Scientist: The target is the bacterial small ribosomal subunit protein bS20, and the starting design is an antibody Fv.

Target: MAQHKQALKRHRQSLKRNARNQHYTSMLRTYVKRARAAIAENPATAGEVIRKATSIIDRVSAKGVIPARTASRKIGRLMKAHAKALAGS

Starting design: VH: EVQLVESGGGLVQPGGSLRLSCAASGFTVSSYVMHWVRQAPGKGLEWVGALLRFDMTTYNSNLKSRFTISRDTSKNTVYLQMNSLRAEDTAVYYCARGNRKLGGLILAYWGQGTLVTVSS VL: DIQMTQSPSSLSASVGDRVTITCRASESIGIYRSWYQQKPGKAPKLLIYNADKLHSGVPSRFSGSGSGTDFTLTISSLQPEDFATYYCKQFLYGKSTFGQGTKVEIK

A model of the two together, with the target as the first chain:
């Protein structure tokens, strides 16, 4: 009886954690997509959209949803894409 | 050989306007990010702005409304139009070329500078 | 715009000394970092690009390092010709910013 109640509690907590992680992952994807679209449309004015995306990536990483290396790689790829678009290559 | 030669500096009164020129040789200005950087006497370097490929521009936020960067591809020349000049705009103005690729934002080539003096 | 703070603003050192100049950015996301040397009456010269790449013709005693908000220029053995002012620069979000400069004087 006590073991069954504890198993149900652990299951509910796992569902909450998974939903939270999926929320942050989905938000990260949205902001990265917006930043890439801004770079494609007009790289000279994309800076603020990119700043927002990097802030989101850092926040998602700080919550433990993605590893710090993954966050650094995602930010680095955005910055490289922006610089390439500004140079026109 | 890459060369950048600034001209058009001189004495101007406060509130006045001046257009600086940067004549380039050894490369085509439309193929590179072109920058303006200034240095007040005895002071540090201050980035003014850049002319990006496809005539997009970006500026130091403090100067945006008064300064405009443009080019004339037929003359292989970049311009800095300065309006509503103030005493604090007194500086040597440098033209610089970025690198071609991702390093287009790194200033490997500089002109000698042209002096702008804003005084009554 | 990103703020760039160099330290020290000036220093005096002897020939042969190891000199380190630090630049701190107000935000941690610059990947296009460069260092410039300027002698009196001359245009600046590029020393280091992309944080740690030595520009052509720059002596190997110059090196760059750092990540995040902090990056450094090191002169491993100061020479008399290294008397100059040094500037860091960062590009981020479509804009460039220079540090305020560090004057290096030879004792």
């Amino acid at each position: 009886m006590a073991q069954h109640k504890q198993a149900l509690k652990r299951h509910r907590q796992s569902l909450k954690r998974n939903a939270r992680n999926q929320h942050y992952t989905s938000m990260l994807r949205t902001y990265v997509k917006r930043a890439r679209a801004a770079i494609a449309e007009n790289p000279a004015t994309a800076g603020e959209v990119i700043r927002k995306a990097t802030s989101i990536i850092d926040r998602v990483s700080a919550k433990g949803v993605i590893p710090a290396r993954t966050a650094s790689r995602k930010i680095g790829r955005l910055m490289k894409a922006h610089a390439k678009a500004l140079a026109g290559s | 050989e890459v060369q950048l030669v600034e001209s058009g500096g001189g004495l101007v009164q406060p509130g006045g306007s001046l257009r600086l020129s940067c004549a380039a040789s050894g490369f085509t200005v439309s193929s590179y990010v072109m920058h303006w950087v200034r240095q007040a006497p005895g002071k540090g370097l201050e980035w003014v702005g850049a002319l990006l490929r496809f005539d997009m521009t970006t500026y130091n936020s403090n100067l945006k409304s008064r300064f405009t960067i443009s080019r004339d591809t037929s003359k292989n020349t970049v311009y800095l139009q300065m309006n509503s000049l103030r005493a604090e705009d007194t500086a040597v103005y440098y033209c610089a070329r970025g690198n071609r690729k991702l390093g287009g934002l790194i200033l490997a080539y500089w002109g000698q500078g042209t002096l702008v003096t804003v005084s009554s | 715009d990103i703020q760039m703070t160099q330290s020290p603003s000036s220093l005096s050192a002897s020939v042969g000394d190891r000199v380190t100049i630090t630049c701190r950015a107000s935000e941690s996301i610059g990947i296009y970092r460069s260092w410039y040397q300027q002698k009196p009456g001359k245009a600046p010269k590029l020393l280091i690009y992309n944080a740690d790449k030595l520009h052509s013709g720059v002596p190997s005693r110059f090196s760059g390092s750092g990540s995040g908000t902090d990056f450094t220029l090191t002169i491993s053995s100061l020479q008399p010709e290294d008397f100059a002012t040094y500037y860091c620069k960062q590009f981020l979000y479509g804009k460039s910013t220079f540090g305020q400069g560090t004057k290096v004087e030879i004792k």

How does the antibody sit on it?

Colleague: The model finds no reliable placement for it. Every structure and effect I describe is a model's prediction, plausible but untested by experiment. Residues are numbered sequentially along each chain, without a standard antibody scheme, and each variant is compared with the parent sequence, the best design up to that point.

Scientist: What happens with heavy-chain V33K in CDR-H1 plus light-chain Y32L in CDR-L1?

Colleague: Neither original residue has contacts I can assign. The pair is disfavored by the calculation and is dropped. The variant has no dependable placement either, so contacts cannot explain the result.

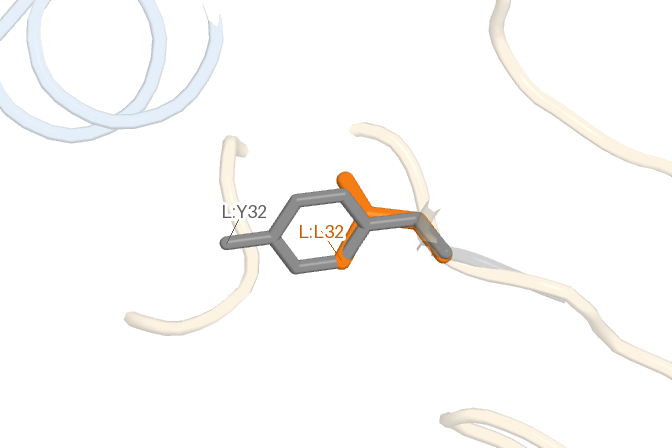
Light-chain Y32L, with the old binder laid onto the new pose: the old side chain is gray, the new one orange, and target residues, blue in these close-ups, are too distant to be drawn here. Each close-up shows one of several predicted models, with close polar atoms joined by dashes; the text goes by what most predictions agree on, which may be fewer bonds.

Scientist: And light-chain Y93R, in CDR-L3?

Colleague: The tyrosine has no identifiable partner in the starting design. The calculation disfavors arginine, so tyrosine stays. The antibody's position remains unresolved, and so does the reason.

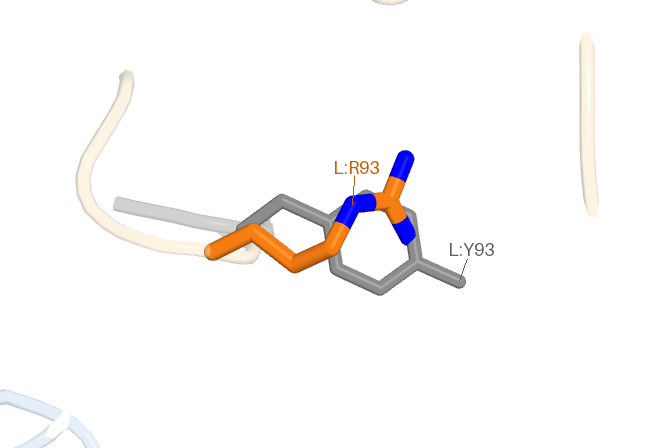
Light-chain Y93R, with the old binder laid onto the new pose and no target residue near enough to draw.

Scientist: What about heavy-chain M56G, in CDR-H2?

Colleague: The methionine's contacts are likewise undefined. The calculation is indifferent to this replacement, and the parent sequence stands. The glycine grazes target A44, apparently too lightly to matter.

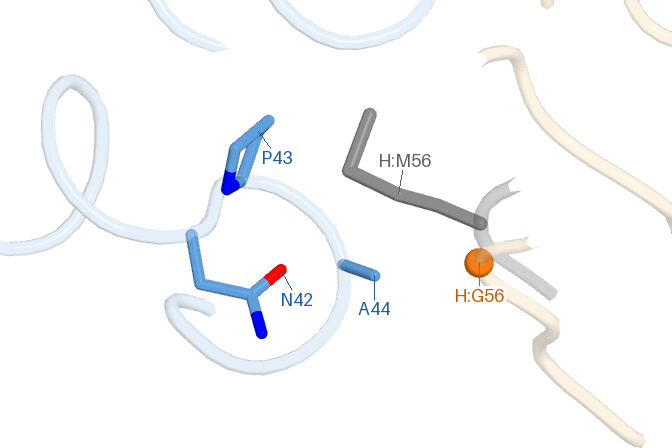
Heavy-chain M56G beside target N42, P43 and A44.

Scientist: How does heavy-chain L102D, in CDR-H3, fare?

Colleague: The leucine has no settled place on the target. Aspartate is favored by the calculation and enters the parent sequence. It only brushes target A83, which hardly explains the gain. A negative charge may suit the neighborhood of target K80 and K84 better than a hydrophobic group does.

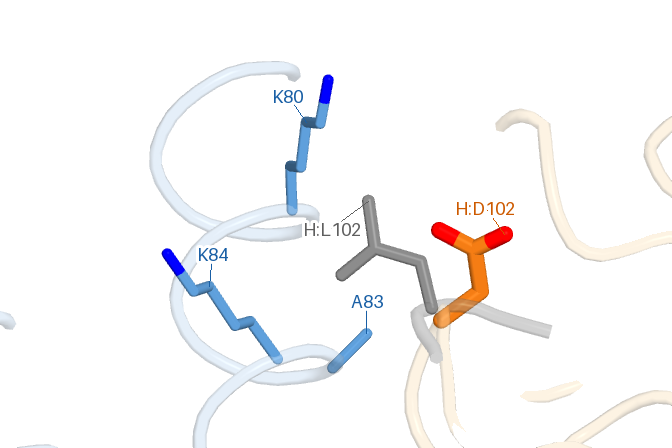
Heavy-chain L102D with target K80, A83 and K84.

Scientist: What does light-chain G30Y do in CDR-L1?

Colleague: The glycine makes only glancing contact with target M79. With tyrosine the modelled interface improves greatly, and the replacement is kept. The ring lies against target T54, D58 and I75, and the tyrosine hydrogen-bonds to that aspartate. Light-chain Y32 also gains contact with target M79. Tyrosine probably suits this mixed patch because it offers both a nonpolar face and a hydroxyl for the carboxylate.

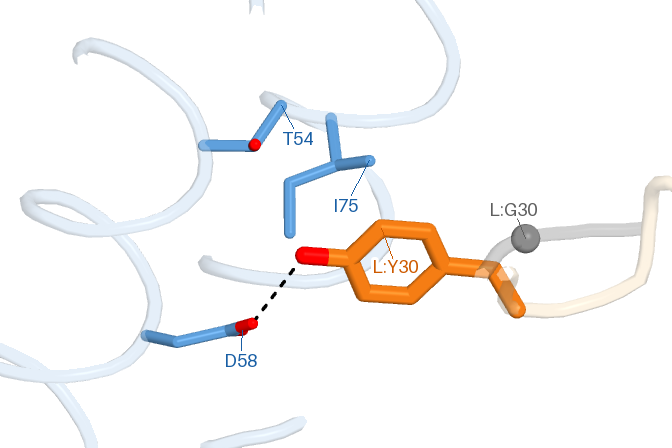
Light-chain G30Y near target T54, D58 and I75, with the old binder laid onto the new pose.

Scientist: And light-chain Y30F at that same position?

Colleague: This removes just the hydroxyl from the tyrosine touching target T54, D58 and I75. The modelled interface deteriorates sharply, so tyrosine remains. Phenylalanine still meets target T54 and I75, but loses both the packing and the hydrogen bond with target D58. That suggests the hydroxyl supplies much of this position's value.

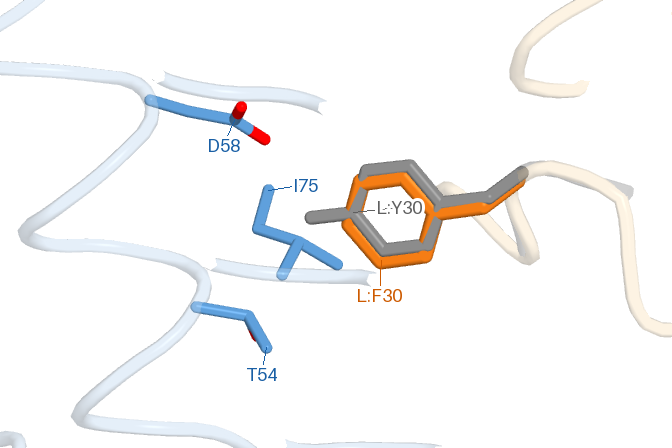
Light-chain Y30F with target T54, D58 and I75.

Scientist: What about heavy-chain R53F, in CDR-H2?

Colleague: The arginine rests against target A87 and G88, where the last helix ends, and hydrogen-bonds to the backbone of that alanine. Phenylalanine is strongly disfavored and is not kept. The model can no longer place the antibody reliably. A rigid ring may fit poorly where a flexible arginine can bend, and it cannot supply the same side-chain hydrogen bonding.

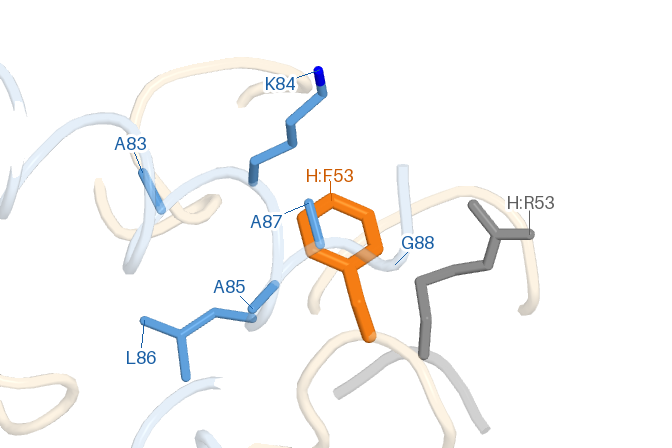
Heavy-chain R53F, with the variant laid onto the earlier design's pose beside target A83 through G88.

Scientist: Suppose heavy-chain R53A comes together with heavy-chain L105I, in CDR-H3?

Colleague: The arginine has those same contacts, while the leucine just grazes target L86. The modelled interface improves, and both replacements carry forward. Heavy-chain A53 nestles against target A87, and its backbone hydrogen-bonds to the backbone of target L86. Heavy-chain I105 has no persistent contact, and heavy-chain L52 loses its contact with target A44. A small side chain plausibly lets the backbones approach, though neither replacement can be credited alone.

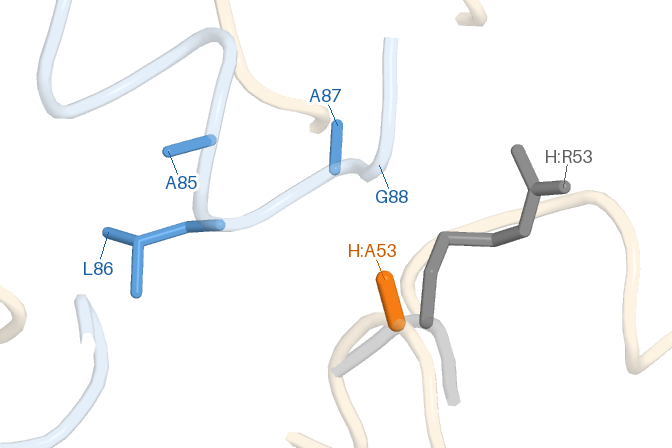
Heavy-chain R53A with target A85, L86, A87 and G88.

Scientist: How about light-chain Y32L with light-chain G94S, in CDR-L3?

Colleague: The tyrosine now covers target M79 and A83, and the glycine lightly touches target H82 and L86. The calculation strongly disfavors the pair, leaving the parent sequence as it is. No trustworthy placement survives. Losing the ring, crowding the glycine's space, or both could be responsible.

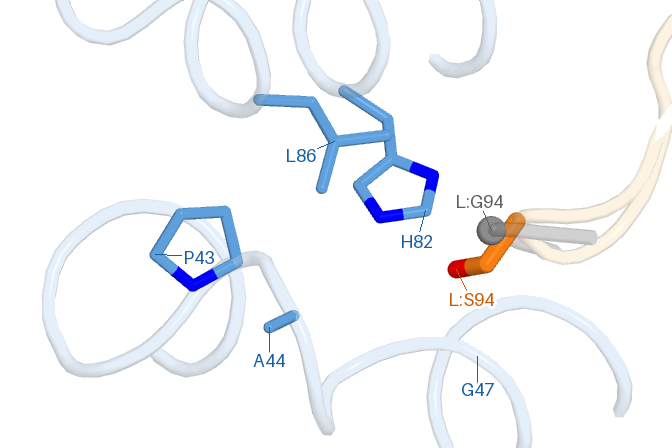
Light-chain G94S with target P43, A44, G47, H82 and L86.

Scientist: What comes of heavy-chain V33S plus heavy-chain L52W?

Colleague: The valine contacts target A87, and the leucine, in CDR-H2, contacts target L86. This variant is favored and becomes the parent sequence. Tryptophan lies against target L86, while serine has no lasting partner. Heavy-chain M56, T58 and R100 gain contacts with target L86, A44 and A83, respectively. Light-chain Y30, Y32 and F91 lose packing against target M79, A83 and L86, respectively. The larger ring and smaller neighbor may shift the fit toward the heavy chain, but their effects are not separated.

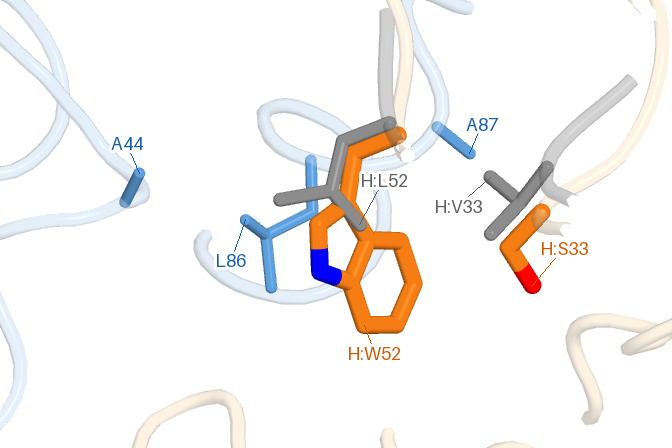
Heavy-chain L52W and V33S with target A44, L86 and A87.

Scientist: And heavy-chain T58N, also in CDR-H2?

Colleague: The threonine sits against target A44. The modelled interface is about as good as before, so threonine is retained. Asparagine keeps that contact and adds a hydrogen bond to the alanine's backbone. Light-chain Y93 gains target M79, while heavy-chain M56 loses target L86. These changes may cancel, or the new bond may merely replace one to water.

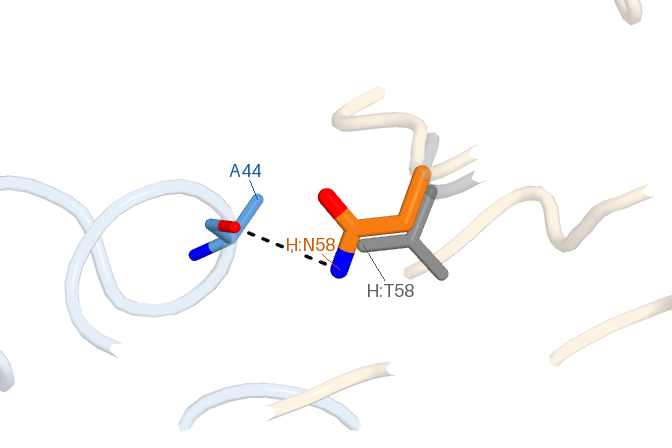
Heavy-chain T58N beside target A44.

Scientist: What does heavy-chain M56G do in this parent sequence?

Colleague: Here the methionine touches target P43, A44 and L86. The calculation shows no real preference, and methionine stays. Glycine only skims target A44, but heavy-chain F54 picks up target P43 and A44, and heavy-chain Y32 reaches target S89. Other residues seem able to compensate for the missing side chain.

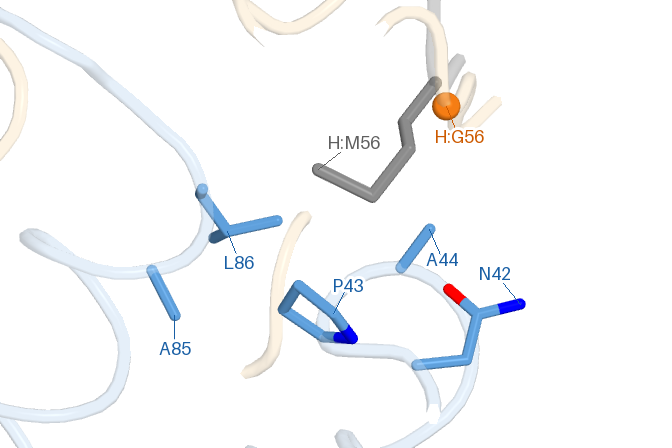
Heavy-chain M56G with target N42, P43, A44, A85 and L86.

Scientist: What about light-chain G94Q on its own?

Colleague: The glycine is in faint contact with target H82 and L86. Glutamine is heavily disfavored and is discarded. The antibody loses its defined placement. Since the variant containing serine here also fares badly, I infer that the loop needs either glycine's small size or its backbone freedom.

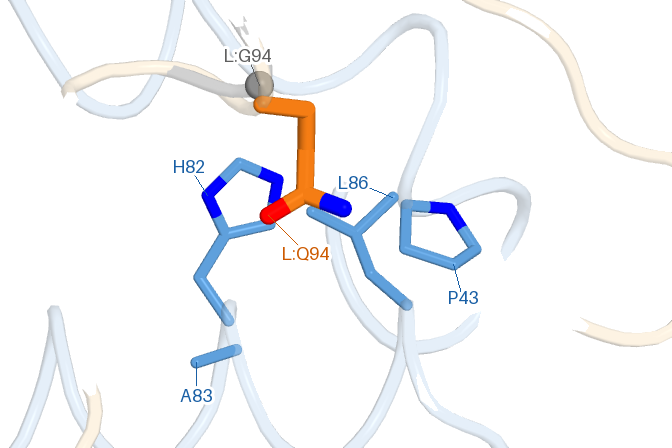
Light-chain G94Q, with the variant laid onto the earlier design's pose near target P43, H82, A83 and L86.

Scientist: How does light-chain Y30K fare?

Colleague: The tyrosine still lies on target T54, D58 and I75, hydrogen-bonded to the aspartate. The modelled interface deteriorates severely, and tyrosine is kept. Lysine could in principle pair with target D58, yet the model settles on no arrangement. Taken with glycine and phenylalanine, this suggests the site wants the ring and hydroxyl together.

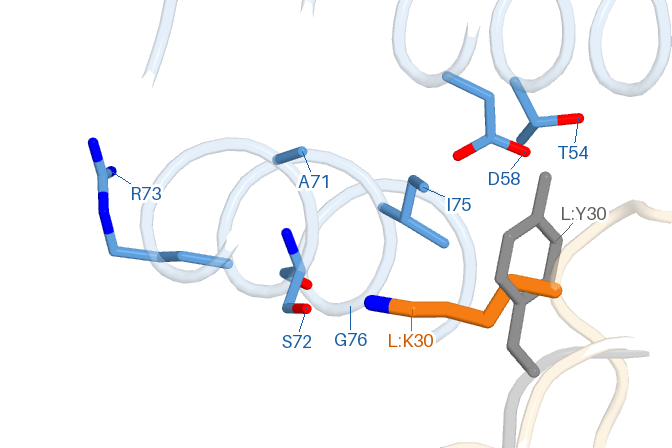
Light-chain Y30K, with the variant laid onto the earlier design's pose near target T54, D58, A71, S72, R73, I75 and G76.

Scientist: And heavy-chain R100P, in CDR-H3, with light-chain Y93F?

Colleague: The arginine leans on target A83 and K84. The tyrosine lies along target G47, I50 and R51 and hydrogen-bonds to target T54. The pair is disfavored and is not adopted. Proline makes no stable contact. Phenylalanine keeps the packing and adds target M79, but lacks the hydrogen bond. Light-chain I31 and Y32 gain target K80 and A83, respectively, while light-chain Y30 loses packing against target T54 and D58. The missing hydroxyl may unsettle that patch, or proline may distort its own loop.

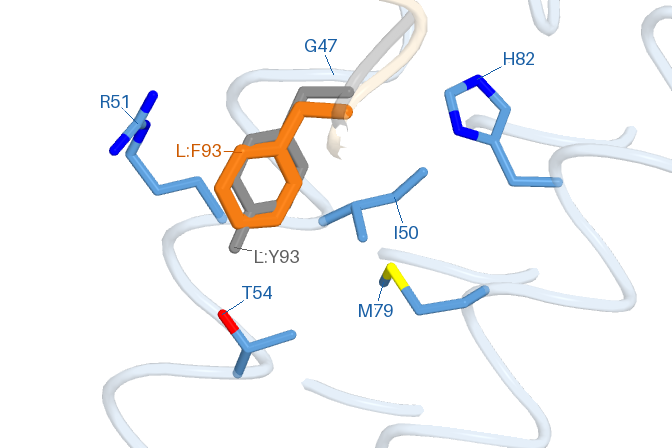
Light-chain Y93F with target G47, I50, R51, T54, M79 and H82.

Scientist: What happens with light-chain F91W and Y93M, both in CDR-L3?

Colleague: The phenylalanine scarcely reaches target L86, and the tyrosine has the contacts just described. The modelled interface deteriorates greatly, so neither replacement is kept. Tryptophan meets target A83 and L86. Methionine retains target G47, I50 and R51 without the bond to target T54. Light-chain Y30 gains target M79 but loses its packing and hydrogen bond with target D58. The added nonpolar contact probably cannot repay the lost polar ones, though either replacement could be the cause.

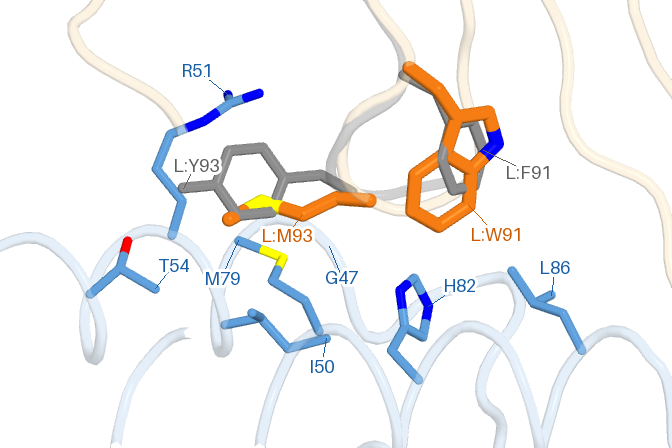
Light-chain Y93M and F91W with target G47, I50, R51, T54, M79, H82 and L86.

Scientist: Which design comes out best overall?

Colleague: The one carrying heavy-chain V33S, L52W, R53A, L102D and L105I with light-chain G30Y. The calculation strongly favors it over the starting design, and its interface is predicted with confidence.

Final design: VH: EVQLVESGGGLVQPGGSLRLSCAASGFTVSSYSMHWVRQAPGKGLEWVGALWAFDMTTYNSNLKSRFTISRDTSKNTVYLQMNSLRAEDTAVYYCARGNRKDGGIILAYWGQGTLVTVSS VL: DIQMTQSPSSLSASVGDRVTITCRASESIYIYRSWYQQKPGKAPKLLIYNADKLHSGVPSRFSGSGSGTDFTLTISSLQPEDFATYYCKQFLYGKSTFGQGTKVEIK

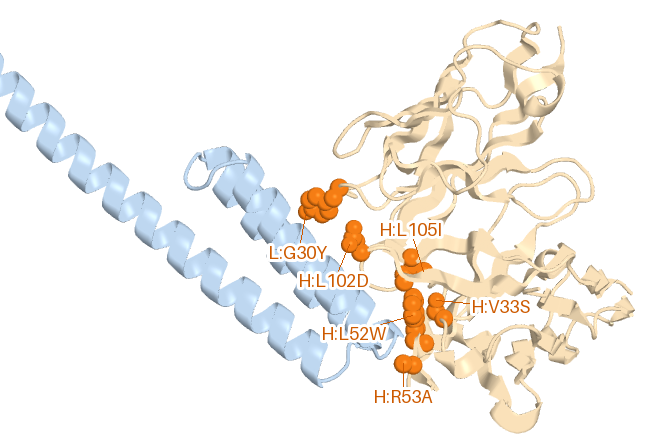
The whole final complex, with the target pale blue, the binder pale orange and the side chains that differ from the start as orange spheres.

Scientist: So what does this target want from a binder?

Colleague: The predictions favor tyrosines that both pack and hydrogen-bond along the helix bearing target T54 and D58. The clearest case is light-chain Y30, bonded to target D58. Light-chain Y93, bonded to target T54, appears similar, although that evidence comes mostly from paired replacements. Nearby, light-chain Y32 and L92 cover target M79, while acidic side chains meet the target's positive charges: light-chain E27 forms a salt bridge with target R51, and heavy-chain D102 with target K80.

Around target L86 and A87, the favored combinations have a large hydrophobic residue, heavy-chain W52, beside a small one, heavy-chain A53, whose backbone bonds to the target's. Heavy-chain R100 adds contact with target A83 and K84. Heavy-chain M56 and T58, by target A44, tolerate the replacements tried.

The predictions argue against phenylalanine at heavy-chain position 53, against adding a side chain at light-chain G94, and against trading the hydrogen bonds of light-chain Y30 and Y93 for extra nonpolar contact.